Student: A proline, flanked by a leucine and a histidine, marks a short helical turn on cystatin-B from the Neopterygii fishes. Nearby lie a longer helix and several strands.

The target is: MSLCGGTSDVKEANEKVQQICDNVKEHAEQKANKKFDVFQARSYKTQVVAGTNYFIKVHVGGDEHVHLRVHEQLPHAGGKLELSNIQTSKSHQDPVEYF

The starting nanobody is: QVQLQESGGGLVQAGGSLRLSCAASGNTSLITYMGWYRQAPGKERELVASINDEGNAYYADSVKGRFTISRDNAKNTVYLQMNSLKPEDTAVYYCAAFAPRIGPFSSYGPGVNIYWGQGTQVTVSS

A model of the two together, with the target as the first chain:
């Protein structure tokens, strides 16, 4: 049996991840106490819980990024998305991490 | 708007197999979960299986080990492989797709829309 030498579990953002970000954008602005004219998902990773946690790097203008933690409920719980945490003042070089 | 088209239902003897398919069209970039619900006569519609675009699958206890859900994201199609079928599996099977809404701010988010197919009959004879 060969070892699976996977790449990092970080993936490039796609339209669905951008939709997740747009769903929680106003909550993110409230937590960061600023309006984001640019809010473009770049990359993400996931964690299986009761549902799914998404950890998303989002470009917000210039070199400034924020990292979002968004929880996606299981379907029988309603399938809703909740912004559960935010990290501000990130750069493009800051890796997406669990938090 | 999302449209869902099921196929693959029919009549099968107990112990047999069927494979259901559901293709999504329209604004499919919005879809996070796809899955299958079923409704037998006189019973409430119940979740059978679901899968998100990351491949995380969930099953009702009554079908674990017999049914397998899979998803082809490129085709926006979900499949339900149903093995070892029992008469108790007789029902109309509905495809469902979940899509987050974009809307006014709320601490709980704007919620989700759920889209339904028209259903496909599965009949398992003893």
């Amino acid at each position: 049996m060969s070892l699976c030498g996977g790449t990092s579990d970080v993936k490039e953002a796609n339209e669905k991840v951008q939709q997740i970000c747009d769903n929680v954008k106003e909550h993110a602005e409230q937590k960061a106490n600023k309006k984001f004219d640019v809010f473009q998902a770049r990359s993400y990773k996931t964690q299986v819980v009761a549902g799914t946690n998404y950890f998303i790097k989002v470009h917000v203008g210039g070199d400034e990024h924020v990292h979002l933690r968004v929880h996606e409920q299981l379907p029988h719980a309603g399938g809703k998305l909740e912004l559960s945490n935010i990290q501000t003042s990130k750069s493009h070089q800051d890796p997406v991490e669990y938090f | 708007q999302v449209q869902l088209q099921e196929s693959g239902g029919g009549l099968v003897q107990a112990g047999g197999s069927l494979r259901l398919s559901c293709a999504a069209s329209g604004n499919t970039s919005l879809i996070t979960y796809m899955g299958w619900y079923r409704q037998a006569p006189g019973k409430e519609r119940e979740l059978v299986a679901s899968i998100n675009d990351e491949g995380n699958a969930y099953y009702a206890d009554s079908v674990k080990g017999r049914f397998t859900i899979s998803r082809d994201n490129a085709k926006n199609t979900v499949y339900l492989q149903m093995n070892s079928l029992k008469p108790e599996d007789t029902a109309v099977y509905y495809c469902a797709a979940f899509a987050p809404r974009i809307g006014p701010f709320s601490s709980y988010g704007p919620g989700v829309n759920i889209y339904w197919g028209q259903g496909t009959q599965v009949t398992v004879s003893s």

How do we judge mutations?

Tutor: Each trial is compared with the best design so far, the incumbent. Every structure and outcome comes from a predictive model, with no binding measured. Mutations are always in the binder, and numbering is sequential along each chain, without an antibody scheme.

Student: The start has no reliable pose, so its contacts are unknown. What about Y58I in CDR2 with F105Q in CDR3?

Tutor: It ranks lower. Replacing these aromatic rings leaves the pose unresolved, so contacts offer no explanation.

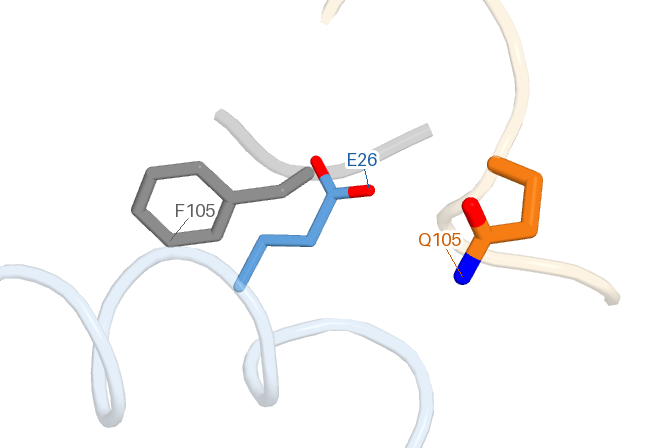
F105Q near target E26, with the old binder laid onto the new pose, the old side chain gray, the new orange and target residues blue. In every panel, a dashed line is a polar contact in that particular model; the description keeps to bonds found in a majority of the models.

Student: And E54A in CDR2 with S107E in CDR3?

Tutor: Predicted affinity is lower. Moving a negative charge between loops yields no dependable placement either.

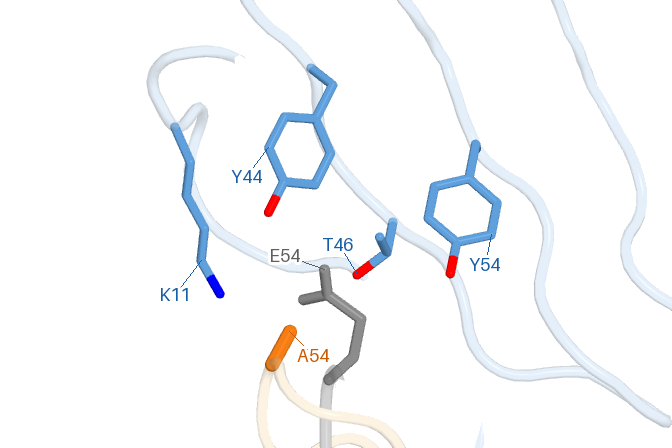
E54A with target K11, Y44, T46 and Y54.

Student: What about S29G in CDR1, with F98G and V112Y in CDR3?

Tutor: This also ranks below the start and stays unplaced. The glycines may loosen the loops, but that is conjecture.

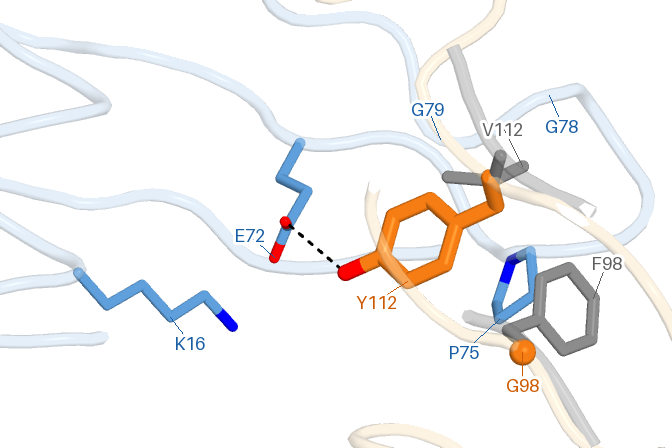
V112Y and F98G near target K16, E72, P75 and G79, with the old binder laid onto the new pose.

Student: Suppose we combine E54M, F105P and V112I.

Tutor: It ranks far higher and becomes the incumbent, with a confident pose. M54 rests on the target's strand residue T46, P105 on its helix at D22, and I112 on its G79 and L81. Nonpolar packing and a stiffer CDR3 plausibly help, though no single mutation can take the credit.

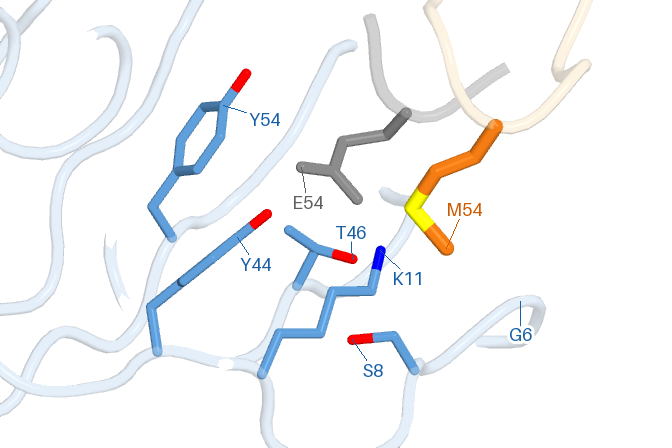
E54M with target K11, Y44, T46 and Y54.

Student: Binder N56, in CDR2, now lies against target V48, and F98 against target P75 and G79. What do N56D and F98P do?

Tutor: Predicted affinity is far lower, and the pose becomes uncertain. A charge beside valine could be costly, as could losing an aromatic ring against proline.

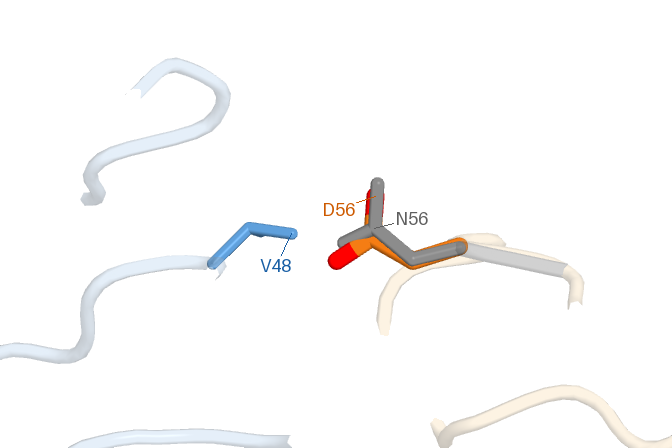
N56D near target V48, with the variant laid onto the earlier pose.

Student: In CDR3, G103 grazes target Q19, while P110 sits against target N23, V24 and L81. How about G103Y and P110H?

Tutor: The design ranks far lower, with no settled placement. Glycine permits unusual backbone angles and proline restricts them, so either replacement might reshape the loop.

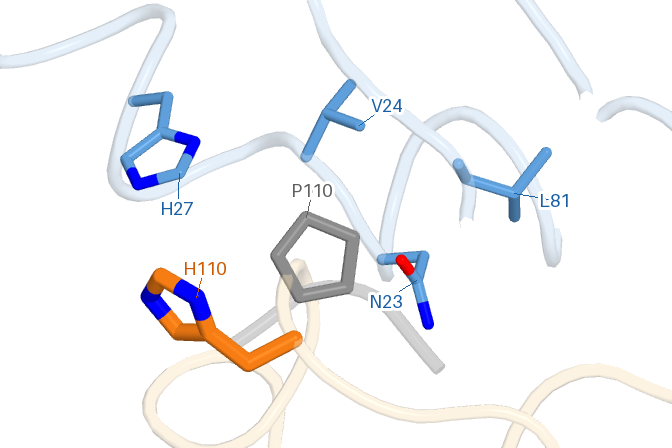
P110H with target N23, V24, H27 and L81.

Student: What of N56A and I112T, at the residues touching target V48, and G79 and L81, respectively?

Tutor: The modelled interface deteriorates. A56 still meets V48. T112 touches target E72 and hydrogen-bonds to the G79 backbone, but leaves L81. Those bonds may not repay the lost nonpolar packing, though A56 could also contribute.

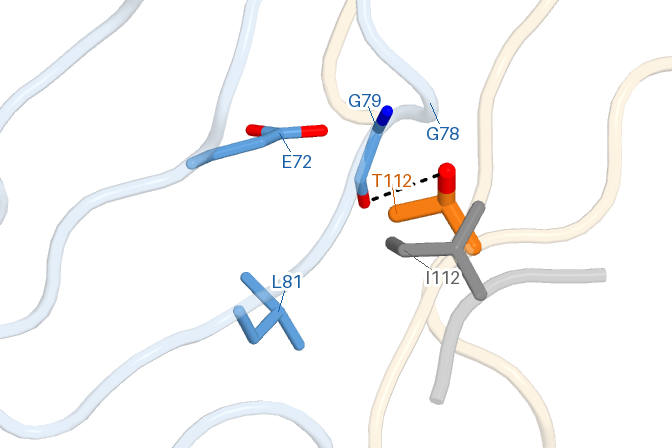
I112T with target E72, G78, G79 and L81.

Student: Y33, in CDR1, hydrogen-bonds to target T52 and lies on E72 and P75. P105 meets target D22. What happens with Y33R and P105L?

Tutor: Predicted affinity is much lower, and no trustworthy pose remains. Arginine might seem suited to E72, but probably cannot reproduce the ring's fit. Leucine also removes a backbone restraint.

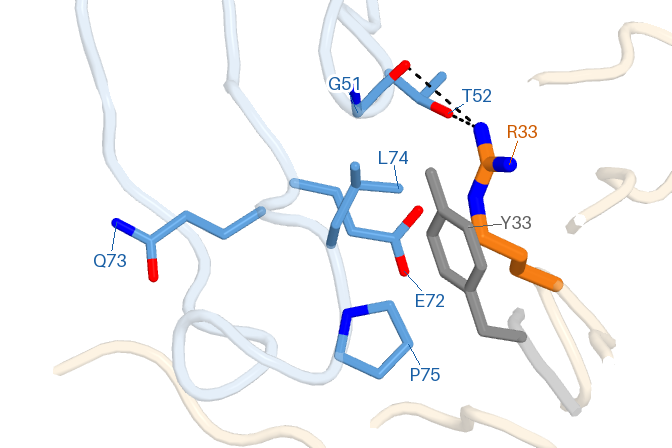
Y33R with target T52, E72, L74 and P75.

Student: Consider L30K, S50Y and G111H, one per CDR. L30 touches target E15 and K16, S50 touches target P75, and G111's backbone hydrogen-bonds to target N23.

Tutor: Together they rank far lower and leave the binder unplaced. K30 could be repelled by target K16, while the new rings may crowd positions that held small residues.

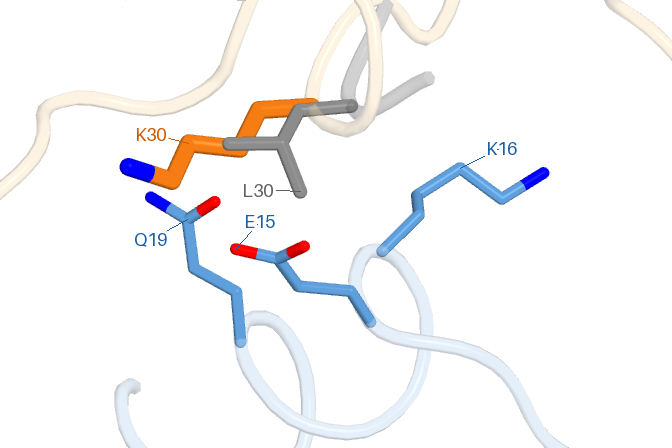
L30K with target E15, K16 and Q19.

Student: D53, in CDR2, forms a salt bridge with target K16, and I102, in CDR3, brushes target Q19. What about D53N and I102T?

Tutor: The modelled interface deteriorates sharply, leaving no credible pose. Asparagine keeps aspartate's size but loses its charge, making the salt bridge the likelier casualty, although I102T is not tested separately.

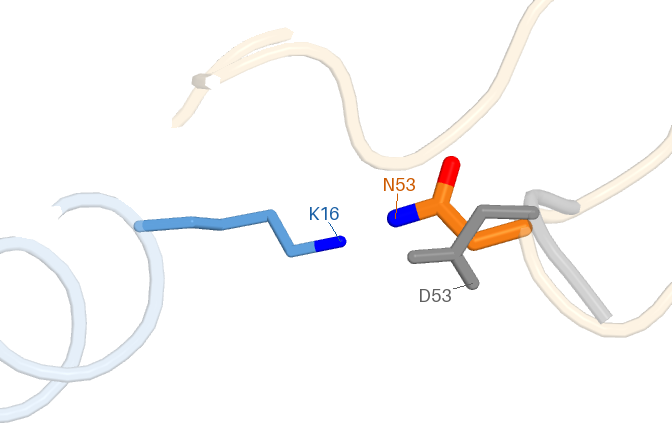
D53N near target K16, with the variant laid onto the earlier pose.

Student: T32, in CDR1, touches target K16 and hydrogen-bonds to E72. In CDR3, P100 lies on target K16, Q19 and I20, and G103 skims Q19. How do T32H, P100K and G103N fare?

Tutor: They rank much lower, without a clear pose. Lysine would bring positive charge toward K16 and nonpolar I20, and histidine may not fit where threonine does.

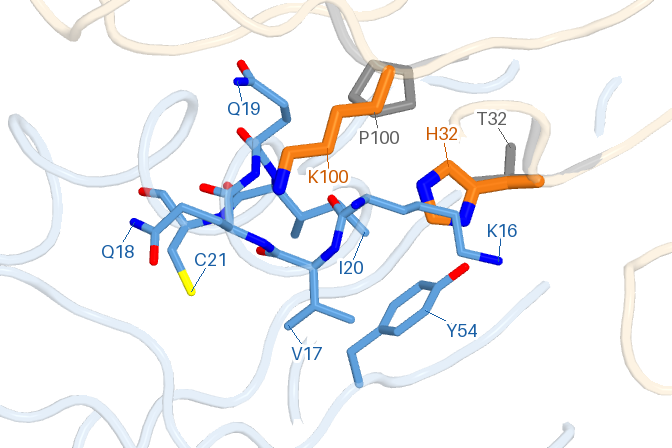
P100K and T32H near target K16, Q19, I20 and Y54, with the variant laid onto the earlier pose.

Student: S29 only just reaches target E15 and K16. What if S29A accompanies P100V, on that same stretch of helix?

Tutor: Predicted affinity is higher, and both mutations enter the incumbent. Each keeps its predecessor's contacts. Elsewhere, binder L30 gains target Q19, the I31 backbone hydrogen-bonds to target K16, and R101 hydrogen-bonds to target N23. The loops seem to settle better along the helix, through either mutation or both.

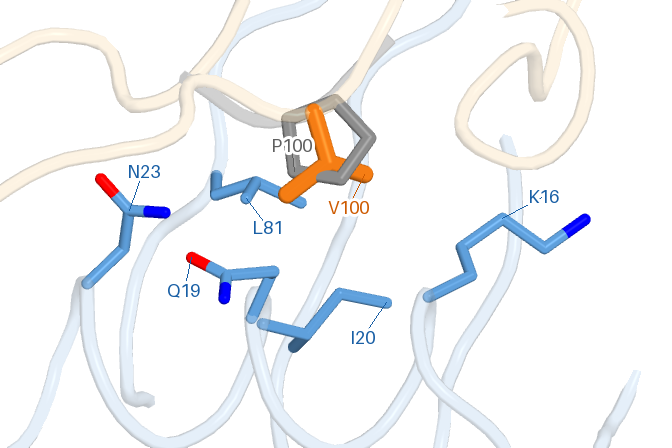
P100V with target K16, Q19, I20 and N23.

Student: V100 covers target K16, Q19 and I20, and P105 now touches target D22 and K25. What about V100P with P105G?

Tutor: It ranks far lower, and confidence in the pose is gone. Since P100 supports a pose in the previous incumbent, suspicion falls mainly on flexible glycine at 105.

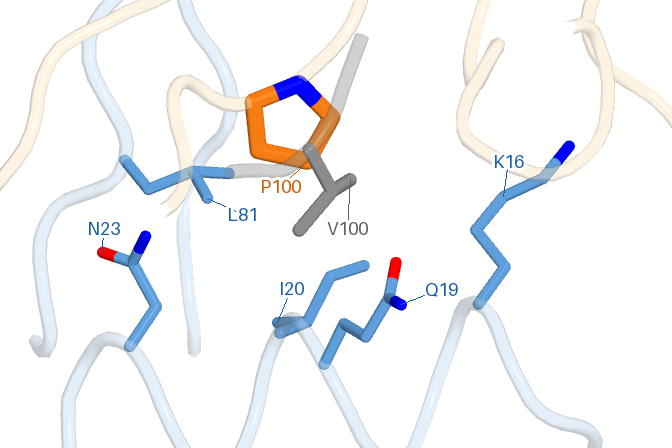
V100P with target K16, Q19, I20 and N23.

Student: A29 grazes target E15 and K16. Y33 bonds to target T52 and spans E72, L74 and P75. What do A29L and Y33S give?

Tutor: A much lower predicted affinity, though a pose survives. L29 remains peripheral, and S33 scarcely reaches E72. Binder S50 loses target P75, and V100 loses target K16. The tyrosine may therefore support neighbouring contacts as well as its own.

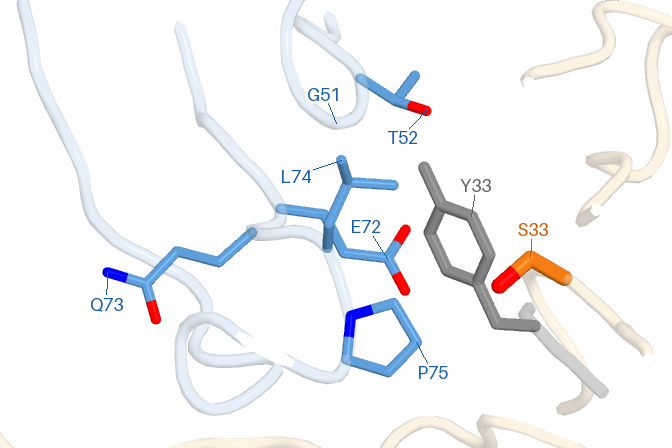
Y33S with target T52, E72, L74 and P75.

Student: And Y33H at that position, with N56R at the residue beside target V48?

Tutor: The pair ranks lower. H33 retains P75 and hydrogen-bonds to E72, but gives up T52 and L74. R56 keeps V48 and bonds to the target backbone at V49 and G51, while I112 loses target G79. A smaller ring seems only a partial substitute, despite the added bonds.

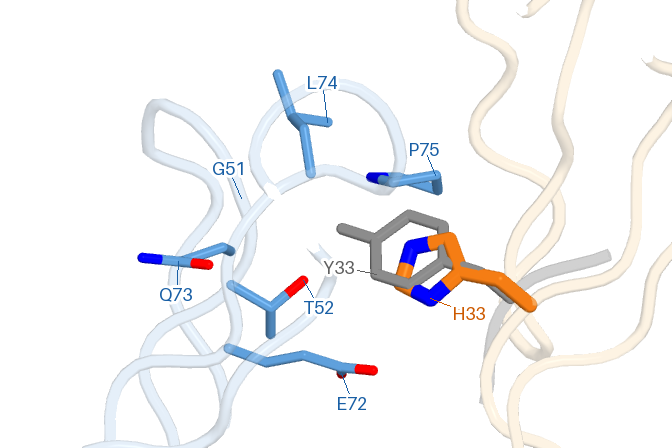
Y33H with target T52, E72, L74 and P75.

Student: Y58 leans on target H76, and F98 on target P75 and G79. How about Y58W and F98S?

Tutor: The modelled interface deteriorates badly, and the placement is unreliable. Every replacement of F98 so far removes its ring and accompanies a lower rank, which suggests the ring matters. Tryptophan's bulk may also hurt.

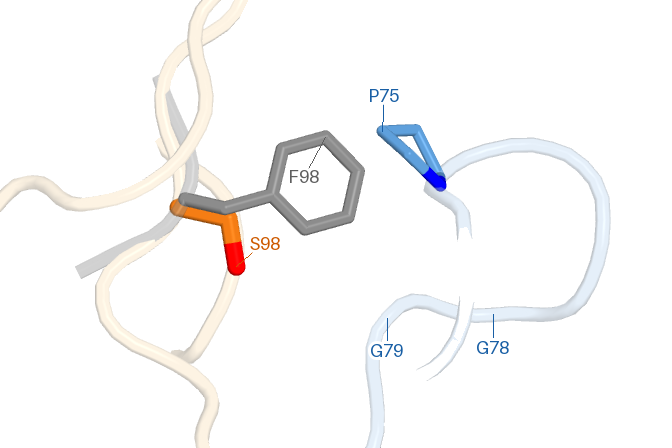
F98S near target P75, G78 and G79, with the variant laid onto the earlier pose.

Student: Take Y33T, D53E and G111Q. Y33 holds target T52, E72, L74 and P75, D53 pairs with target K16, and G111 now lightly touches target N23 and L81.

Tutor: That ranks far lower, with no convincing pose. Glutamate preserves the charge, but its extra length might spoil the salt bridge. Losing the tyrosine or enlarging the glycine could equally be responsible.

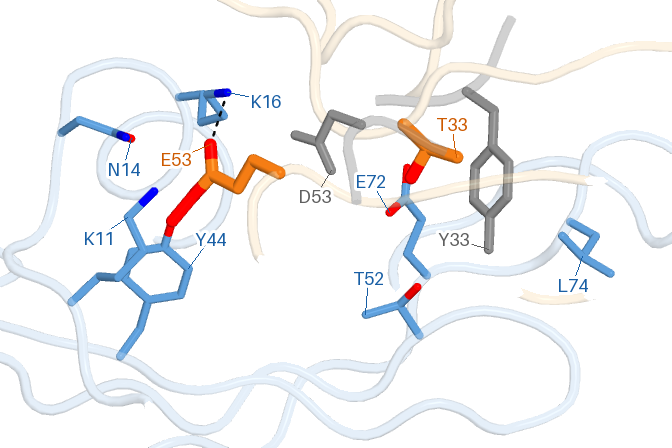
Y33T and D53E with target K16, T52, E72 and L74.

Student: What about A29E, at the fringe of target E15 and K16, with Y58E, where the ring meets target H76?

Tutor: Predicted affinity is higher, so both carry forward. E58 now lies against target L74. Yet E29 sits near the like charge of target E15, and I112 loses target G79. The contacts do not readily explain this gain.

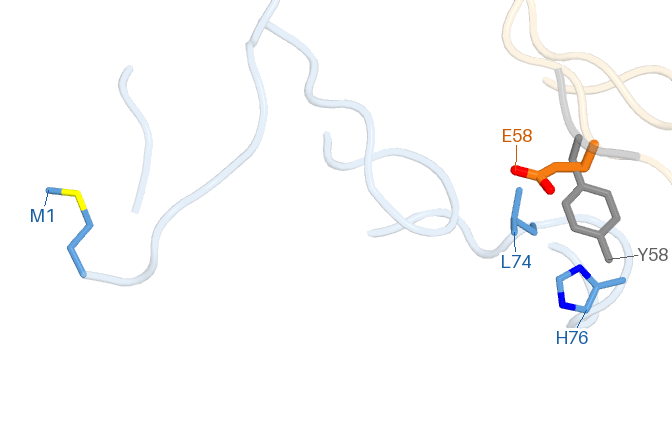
Y58E with target M1, L74 and H76.

Student: Y33 keeps its contacts with target T52, E72, L74 and P75, and I112 rests on target L81. What do Y33M and I112F do?

Tutor: The variant ranks far lower and cannot be confidently placed. Methionine offers neither a flat ring nor a hydroxyl, and phenylalanine may be too bulky beside L81.

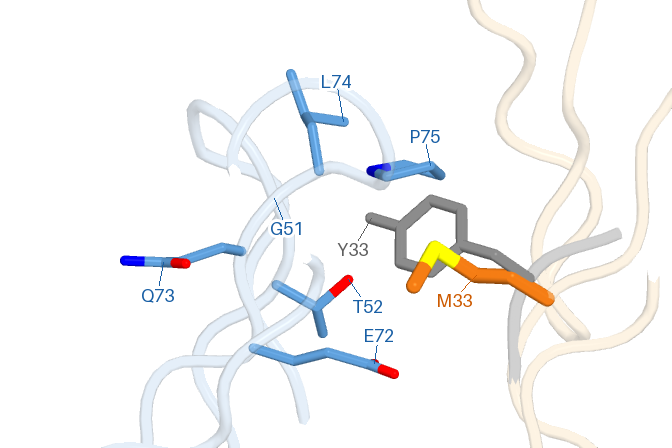
Y33M with target T52, E72, L74 and P75.

Student: Which design comes out best overall?

Tutor: The incumbent carrying S29E, E54M, Y58E, P100V, F105P and V112I. It ranks far above the start and has a confident predicted interface.

Its sequence is: QVQLQESGGGLVQAGGSLRLSCAASGNTELITYMGWYRQAPGKERELVASINDMGNAEYADSVKGRFTISRDNAKNTVYLQMNSLKPEDTAVYYCAAFAVRIGPPSSYGPGINIYWGQGTQVTVSS

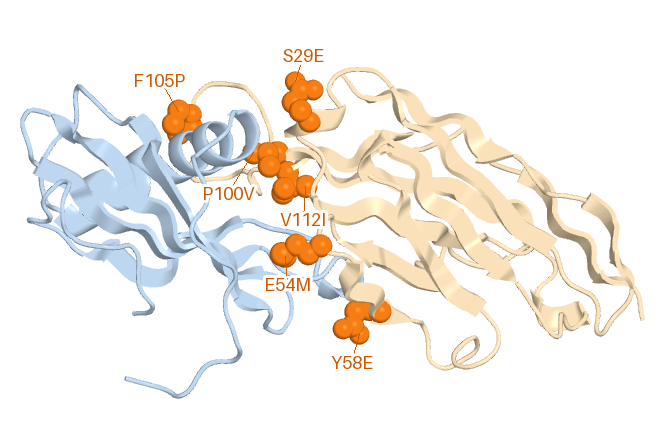
The final complex, with the target pale blue, the binder pale orange and side chains that differ from the start as orange spheres.

Student: So what does this target want from a binder?

Tutor: Along the target's long helix, the predictions favor nonpolar L30 and V100 against K16 and Q19, with V100 reaching I20. They also favor a short acid, D53, paired with target K16, and a small hydrogen-bonding T32 at target E72.

Around target P75 they favor aromatic Y33 and F98, small S50 and framework L47. Tyrosine at 33 appears especially apt, combining broad packing with a hydrogen bond to target T52.

On the strands, they favor M54 on target T46, neutral N56 on V48 and branched, nonpolar I112 on L81. Prolines at 105 and 110 and glycines at 103 and 111 probably maintain CDR3's shape. Binder positions 29 and 58 accept glutamate, for unclear reasons.

Because mutations come in groups, each preference is an inference. Still, the predictions argue against removing the rings at 33 and 98, placing positive charge near target K16, enlarging small residues at 50, 103 and 111, or trading nonpolar packing for extra hydrogen bonds.